# Substitutions in a minibinder against a YgjP-like protein

The target was a YgjP-like metallopeptidase domain-containing protein from the Patescibacteria group. Its site comprised an exposed strand edge, the following loop and neighboring helices.

Target sequence: MRLALYRDGRVVLTLPFFVSYRRGRTFLESKRDWIREKTKDLVSRPENILHRGSKKEYRDSRKSARQLIEERLKYFQQFYAVTWKRVSIRNQKTRWGSCSRTGSLSFNYRLLLLPPHLRDYIVVHEMCHLKELNHSRRFWALVAKTFPDYKELRRELKPL

Starting 87-residue binder: MSKEIKFPFPLPKKGGERPIVSIIYKSSDEEKLKKIKSKEKEFKKIAEKYGASFDPSSPKPTENPGFFPDLLEFLQDFIEIFAKALQ

The two are predicted to dock like this:
């Protein structure tokens, strides 16, 4: 009996000629933690979160997303001493946030669905663009003041 | 010669591709294959319990927004019906 899980979410169970309930159940139970770990990764991956939702979910969630993001911006503002022109909440399926040359910040409403450490990293990343537009050494030095482990956080946000 | 039964359970679309739970049984015993096929209603009921569609001829997308049912429990329920059919 063989169980395969693929990165695209396909699950294939191959049964032998002689299948008993006892042997099948024993095999699947021996794979319990492996199945949970692999399927948990597929469900919680940030790129999978970006592809979720509807226009109705976006409209219903904008106020809550704005409130949370502005609260986190105010919290981190005390460390970076920056100001921004405005905050926009977006429904893009390709990016988590952005910063314009004029100091306007944009954030995906789906930040509500991320773990707090990834959400805070994105907020800080866009705040640092208010001082450094490019991903220069100076930019990463600013991010590292809050997230010295930013290289790991970048990896968590990238697809496999 | 051996024949193959494939039970595709298409799930809601995710990340541009539709995930499929596929259970594959290959046998040269046509009586066993017939017994398994006679359980179509029971396999369909399990698929519906976990929010998946069941279509032995071709997979069709479900519009259910749920992601993967409890995969372990789904596979255990399927194996139970499968094993009883082969008794």
């Amino acid at each position: 009996m063989r169980l395969a899980l693929y990165r695209d979410g396909r699950v294939v169970l191959t049964l032998p000629f002689f299948v008993s309930y006892r042997r099948g159940r024993t095999f699947l139970e021996s794979k319990r933690d492996w199945i949970r770990e692999k399927t948990k990764d597929l469900v919680s991956r940030p790129e999978n979160i970006l592809h979720r939702g509807s226009k109705k979910e976006y409209r219903d969630s904008r106020k809550s997303a704005r409130q949370l993001i502005e609260e986190r911006l105010k919290y981190f503002q005390q460390f970076y001493a920056v100001t921004w022109k405005r905050v926009s909440i977006r429904n893009q399926k390709t990016r988590w946030g952005s910063c314009s040359r004029t100091g306007s910040l944009s954030f995906n409403y789906r930040l509500l669905l991320l773990p707090p450490h990834l959400r805070d990293y994105i907020v800080v990343h866009e705040m640092c663009h208010l001082k450094e537009l490019n991903h220069s050494r100076r930019f990463w030095a600013l991010v590292a003041k809050t997230f010295p482990d930013y290289k790991e956080l970048r990896r968590e946000l990238k697809p496999l | 010669m051996s024949k193959e039964i494939k039970f595709p359970f298409p799930l809601p679309k995710k990340g541009g591709e539709r995930p499929i739970v596929s259970i594959i049984y290959k046998s040269s015993d046509e009586e066993k294959l017939k017994k398994i096929k006679s359980k179509e209603k029971e396999f369909k009921k399990i698929a519906e319990k976990y929010g998946a569609s069941f279509d032995p001829s071709s997979p069709k997308p479900t519009e259910n927004p749920g992601f993967f049912p409890d995969l372990l429990e789904f596979l255990q329920d399927f194996i139970e019906i499968f094993a009883k059919a082969l008794q």

All structures and effects on binding were computed rather than measured. Initially, the binder's second strand paired with the backbone of target Val11, Leu13 and Leu15, while its second helix lay against a largely hydrophobic surface around target Leu28. Each variant was compared with its parent, the best binder up to that point.

## 1. Pro19 and Ser22

The first variant carried tyrosine in place of Pro19, a loop residue without steady target contact, and tryptophan in place of Ser22, which paired with target Val11 and Leu13. It was predicted to bind about as well as the parent. Trp22 kept the backbone hydrogen bonds and added packing against target Arg10 and Val12, while Tyr19 only grazed target Gly9 and Val11. Neither was retained.

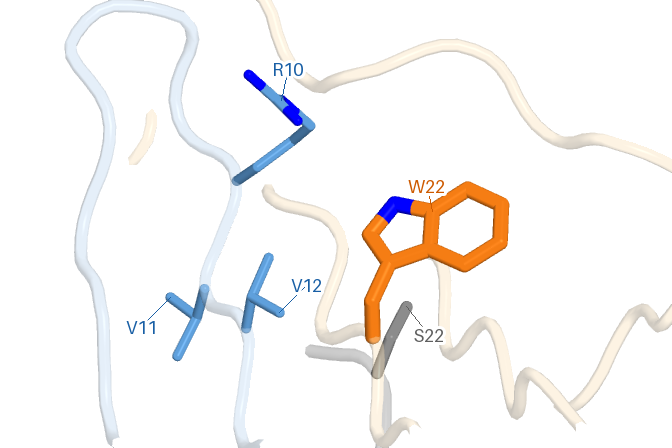
Tryptophan (orange) in place of Ser22 (gray), with target Arg10, Val11 and Val12 (blue). Each close-up shows one of several predicted models, with close polar atoms joined by dashes; a bond that most other predictions lack is treated as absent in the text.

## 2. Phe67

Tyrosine was put in place of Phe67, a loop residue resting on target Val43. Predicted association was on par with the parent, which was kept. Tyr67 made no lasting contact, suggesting that the original packing contributed little.

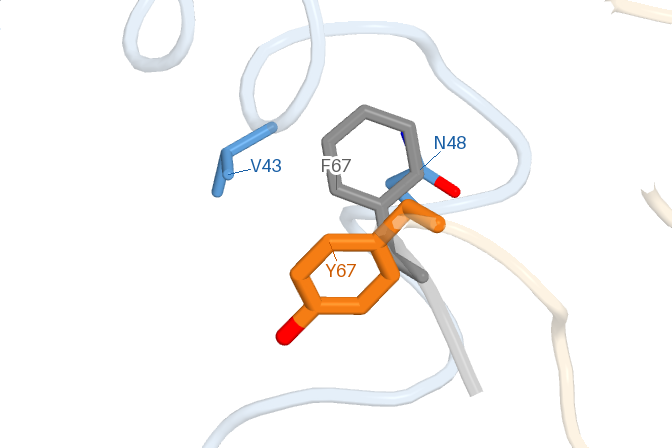
Tyrosine in place of Phe67, with target Val43 and Asn48 and the parent overlaid on the new pose.

## 3. Lys32

In the first helix, phenylalanine stood in place of Lys32, which had brushed target Phe17. Modeling suggested looser binding. The variant could not be placed reliably on the target, so contacts did not explain the loss.

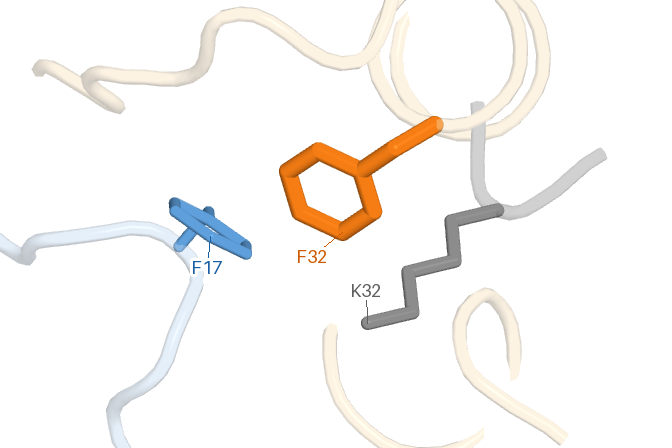
Phenylalanine in place of Lys32, with target Phe17.

## 4. Leu75 and Ile79

The second helix received isoleucine in place of Leu75 and lysine in place of Ile79. Both original residues touched target Leu28, and Ile79 also met target Leu13, Leu15, Tyr21 and Gly24. The variant was expected to bind worse. No reliable pose emerged; burying a charge among hydrophobic residues was a plausible cause, although the substitutions were not separated.

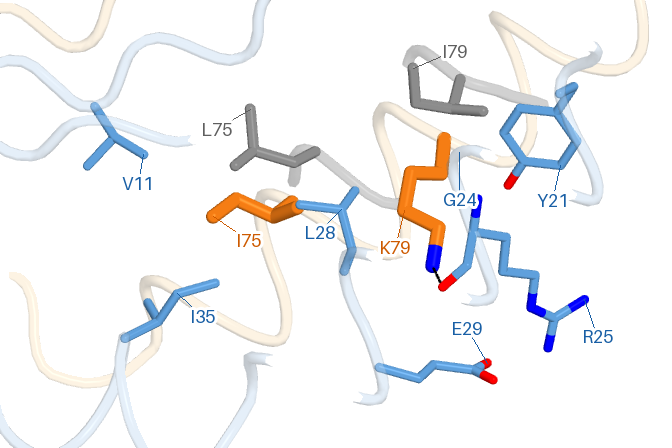
Isoleucine in place of Leu75 and lysine in place of Ile79, with target residues including Tyr21, Gly24 and Leu28.

## 5. Leu72

Isoleucine was put in place of Leu72, a second-helix residue touching target Leu28 and Arg32. Predicted association was favored over the parent. Ile72 kept both contacts and reached target Ile35, while binder Tyr25, Ala83 and Leu86 gained packing on target Val19. Despite some losses elsewhere, branching nearer the backbone apparently seated the helix better. This variant became the parent.

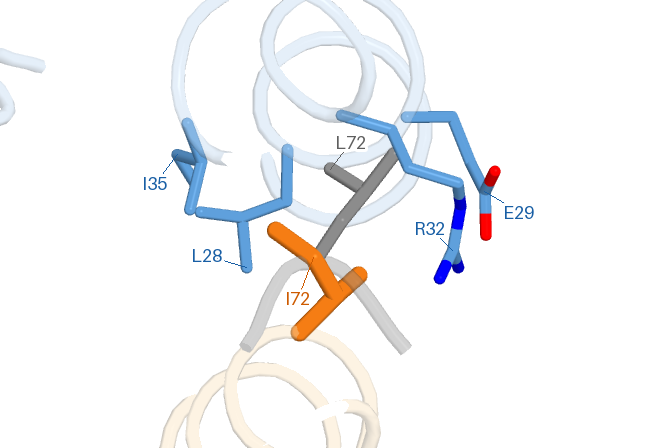
Isoleucine in place of Leu72, with target Leu28, Glu29, Arg32 and Ile35.

## 6. Glu73

In the same helix, glutamine stood in place of Glu73, which formed a salt bridge with target Arg32. The modeled complex indicated weaker binding. Neutral Gln73 held no steady contact, and the binder shifted, suggesting that the charge pair had helped position it.

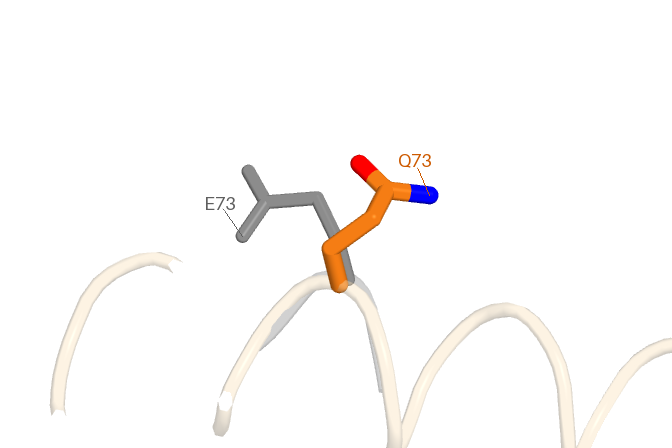
Glutamine in place of Glu73, with the parent overlaid on the new pose.

## 7. Phe68

This variant had proline in place of Phe68, a loop residue without steady target contact. It was predicted to bind worse. Pro68 made no steady contact either, but binder Ile72 lost target Leu28 and the Glu73 salt bridge disappeared. Proline's restricted backbone may have disturbed the adjoining helix.

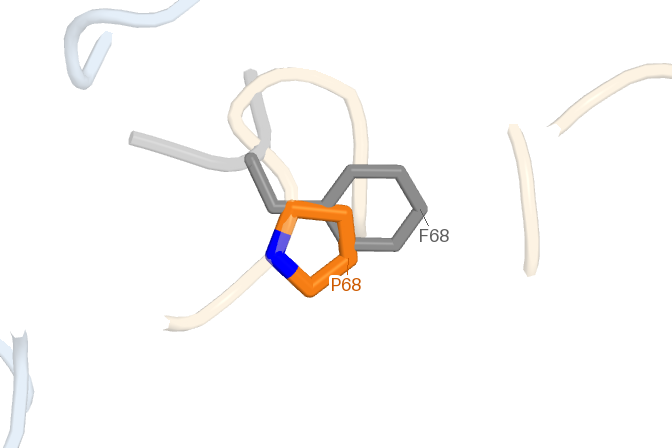
Proline in place of Phe68, with the parent overlaid on the new pose.

## 8. Phe82 and Leu86

The end of the second helix received lysine in place of Phe82 and valine in place of Leu86. Both original residues touched target Val19, and Phe82 also covered target Leu15. Computed association was strongly disfavored relative to the parent. No dependable pose was found. Adding charge and shortening a side chain probably spoiled this hydrophobic patch, though their shares were unresolved.

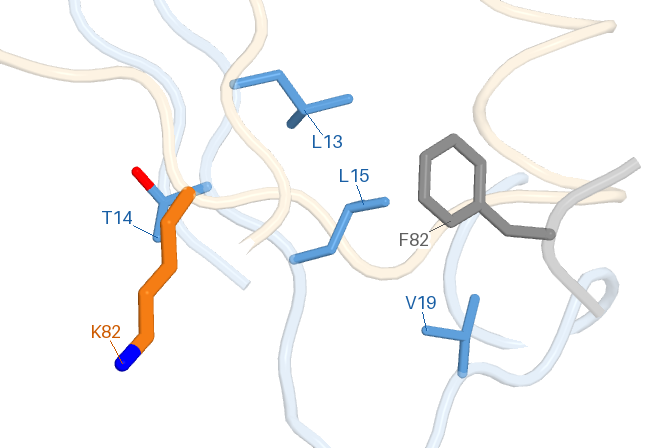
Lysine in place of Phe82, overlaid on the parent's pose, with target Leu13, Thr14, Leu15 and Val19.

## 9. Glu17 and Pro19

The loop before the pairing strand received glutamine in place of Glu17, which lacked steady contact, and phenylalanine in place of Pro19, which grazed target Gly9. Modeling suggested much tighter binding. Gln17 hydrogen-bonded to target Asn48, Phe19 settled against target Gly9, Thr39, Leu42 and Val43, and binder Lys14 also reached Val43. Binder Ile20 gained a backbone hydrogen bond to target Gly9. The loop apparently extended the interface, although neither substitution could be credited alone. Both were carried forward.

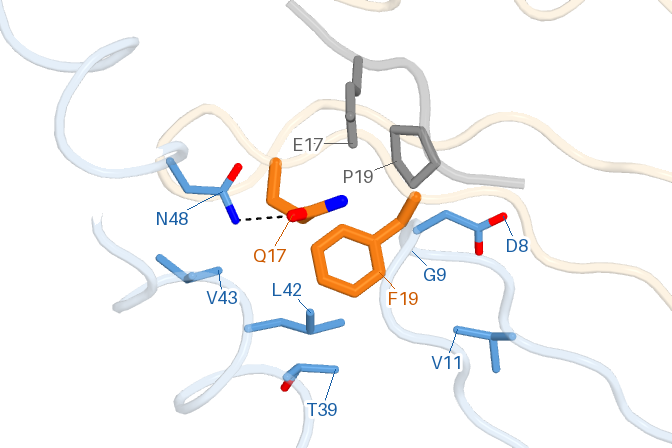
Glutamine in place of Glu17 and phenylalanine in place of Pro19, with target residues including Gly9, Thr39, Leu42, Val43 and Asn48.

## 10. Ile72 and Phe82

Leucine returned in place of Ile72, which touched target Leu28, Arg32 and Ile35, alongside valine in place of Phe82, which touched target Leu15 and Val19. The variant was expected to bind worse. Leu72 traded target Ile35 for Glu29, while Val82 kept both partners. The altered branching, the smaller side chain at 82, or both could have been responsible.

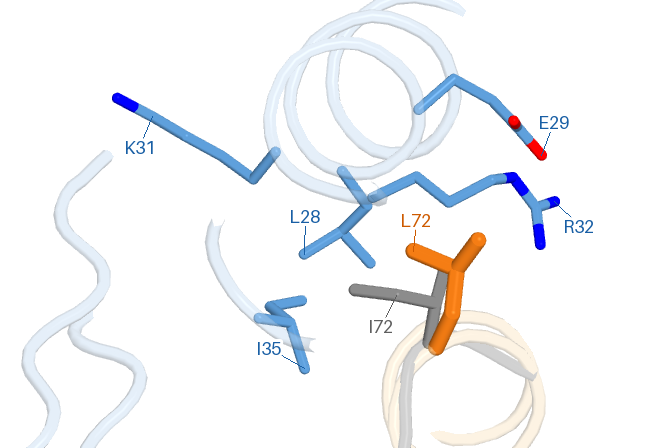
Leucine in place of Ile72, with target residues including Leu28, Glu29, Arg32 and Ile35.

## 11. Lys14

Glutamate was put in place of Lys14, a loop residue lying against target Val43. Predicted association was far less favorable than for the parent. Glu14 had no steady contact, and binder Phe19 exchanged target Val43 for Val11. Lysine's long aliphatic stem, or its positive charge, may have held the loop in position.

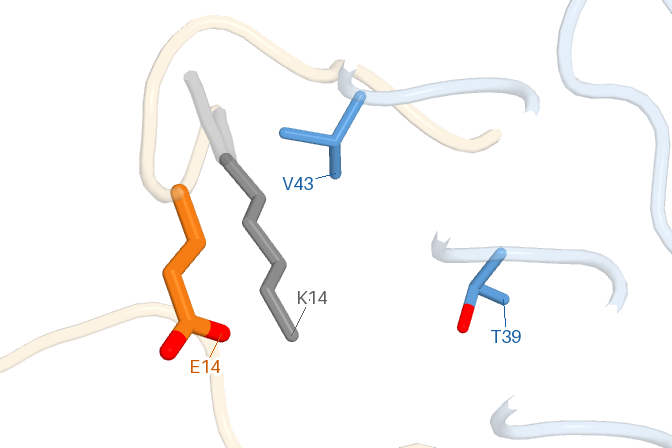
Glutamate in place of Lys14, with target Thr39 and Val43.

## 12. Ile23

The pairing strand received leucine in place of Ile23, which touched target Leu15. Modeled binding was essentially unchanged, and the parent was kept. Leu23 met target Leu13 instead, apparently an even exchange of hydrophobic contacts.

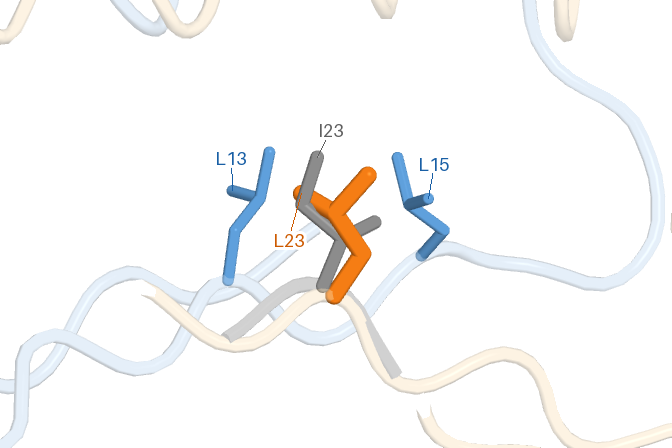
Leucine in place of Ile23, with target Leu13 and Leu15.

## 13. Ile20

In the same strand, valine stood in place of Ile20, whose backbone paired with target Gly9 and Val11. The variant was predicted to bind much like the parent and was not retained. Val20 preserved the pairing, which presumably did not need the extra methyl group.

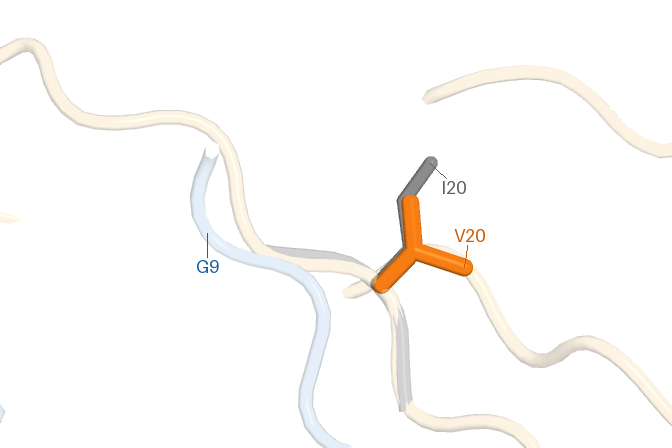
Valine in place of Ile20, with target Gly9.

## 14. Lys41 and Gln76

This variant had glutamate in place of Lys41, a first-helix residue without steady contact, and isoleucine in place of Gln76, which touched target Arg25 and Leu28 and hydrogen-bonded to target Glu29. Computed association was comparable to that of the parent, which was kept. Glu41 remained unengaged, while Ile76 added packing on target Tyr21 and Glu29, perhaps offsetting the lost hydrogen bond.

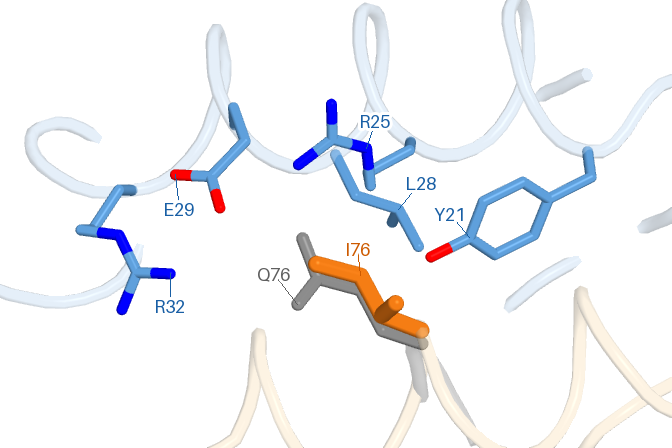
Isoleucine in place of Gln76, with target Tyr21, Arg25, Leu28, Glu29 and Arg32.

## 15. Lys13 and Phe68

Leucine in place of Lys13 was combined with proline in place of Phe68; neither original loop residue steadily touched the target. Modeling suggested much looser binding. The new residues also lacked steady contacts, but the pose shifted, and binder Lys14 and Phe19 both left target Val43. The effect was probably indirect, consistent with the earlier proline variant, although Leu13 may have contributed.

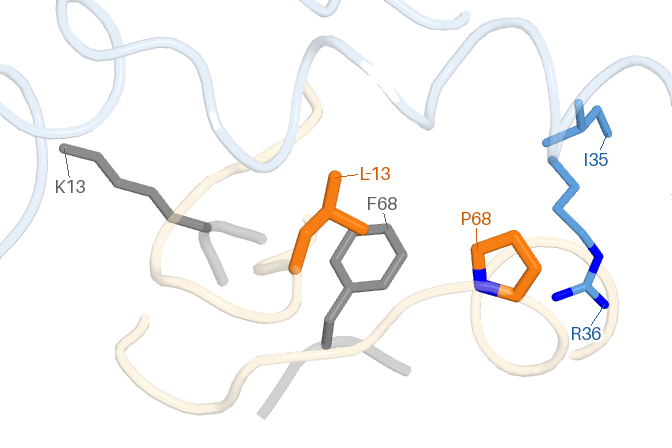
Leucine in place of Lys13 and proline in place of Phe68, with target Ile35 and Arg36 and the parent overlaid on the new pose.

## 16. Ile79

Threonine was put in place of Ile79, which nestled among target Met1, Leu15, Val19, Tyr21, Gly24 and Leu28. The variant was expected to bind worse. Thr79 only skimmed this surface, suggesting that a smaller, polar side chain filled the hydrophobic pocket poorly.

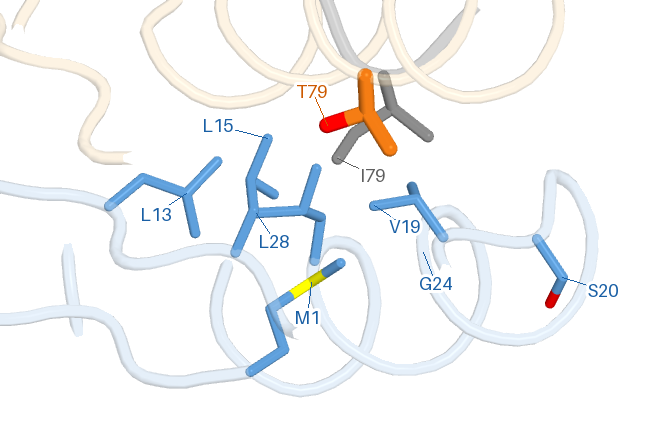
Threonine in place of Ile79, with target residues including Met1, Leu15, Val19 and Leu28.

## Final design and target preferences

The best design was variant 9, with glutamine in place of Glu17, phenylalanine in place of Pro19 and isoleucine in place of Leu72. Its interface was modeled with confidence, and its predicted binding far surpassed that of the starting binder.

Final sequence: MSKEIKFPFPLPKKGGQRFIVSIIYKSSDEEKLKKIKSKEKEFKKIAEKYGASFDPSSPKPTENPGFFPDLIEFLQDFIEIFAKALQ

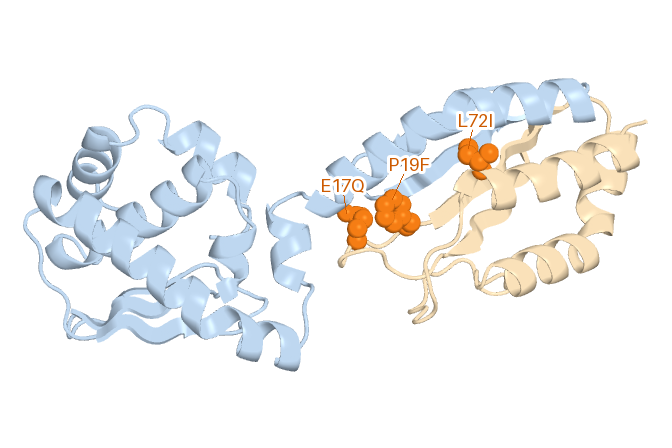
The final complex, with the target pale blue, the binder pale orange and the substituted side chains as orange spheres.

The predictions favored a binder whose residues 20 to 24 paired with the target's strand edge, where some side-chain variation was tolerated. On the binder's second helix, they favored isoleucine at 72, substantial hydrophobic residues at 79 and probably 82, and an acidic partner for target Arg32, supplied by Asp70 in the final design. In the binder's loop, they favored Gln17 and Phe19 together, reaching target Asn48 and the patch around Val43, supported by Lys14. They argued against polar or charged residues facing target Leu15 and Val19, and against glutamate at binder position 14, phenylalanine at 32, proline at 68 and glutamine at 73.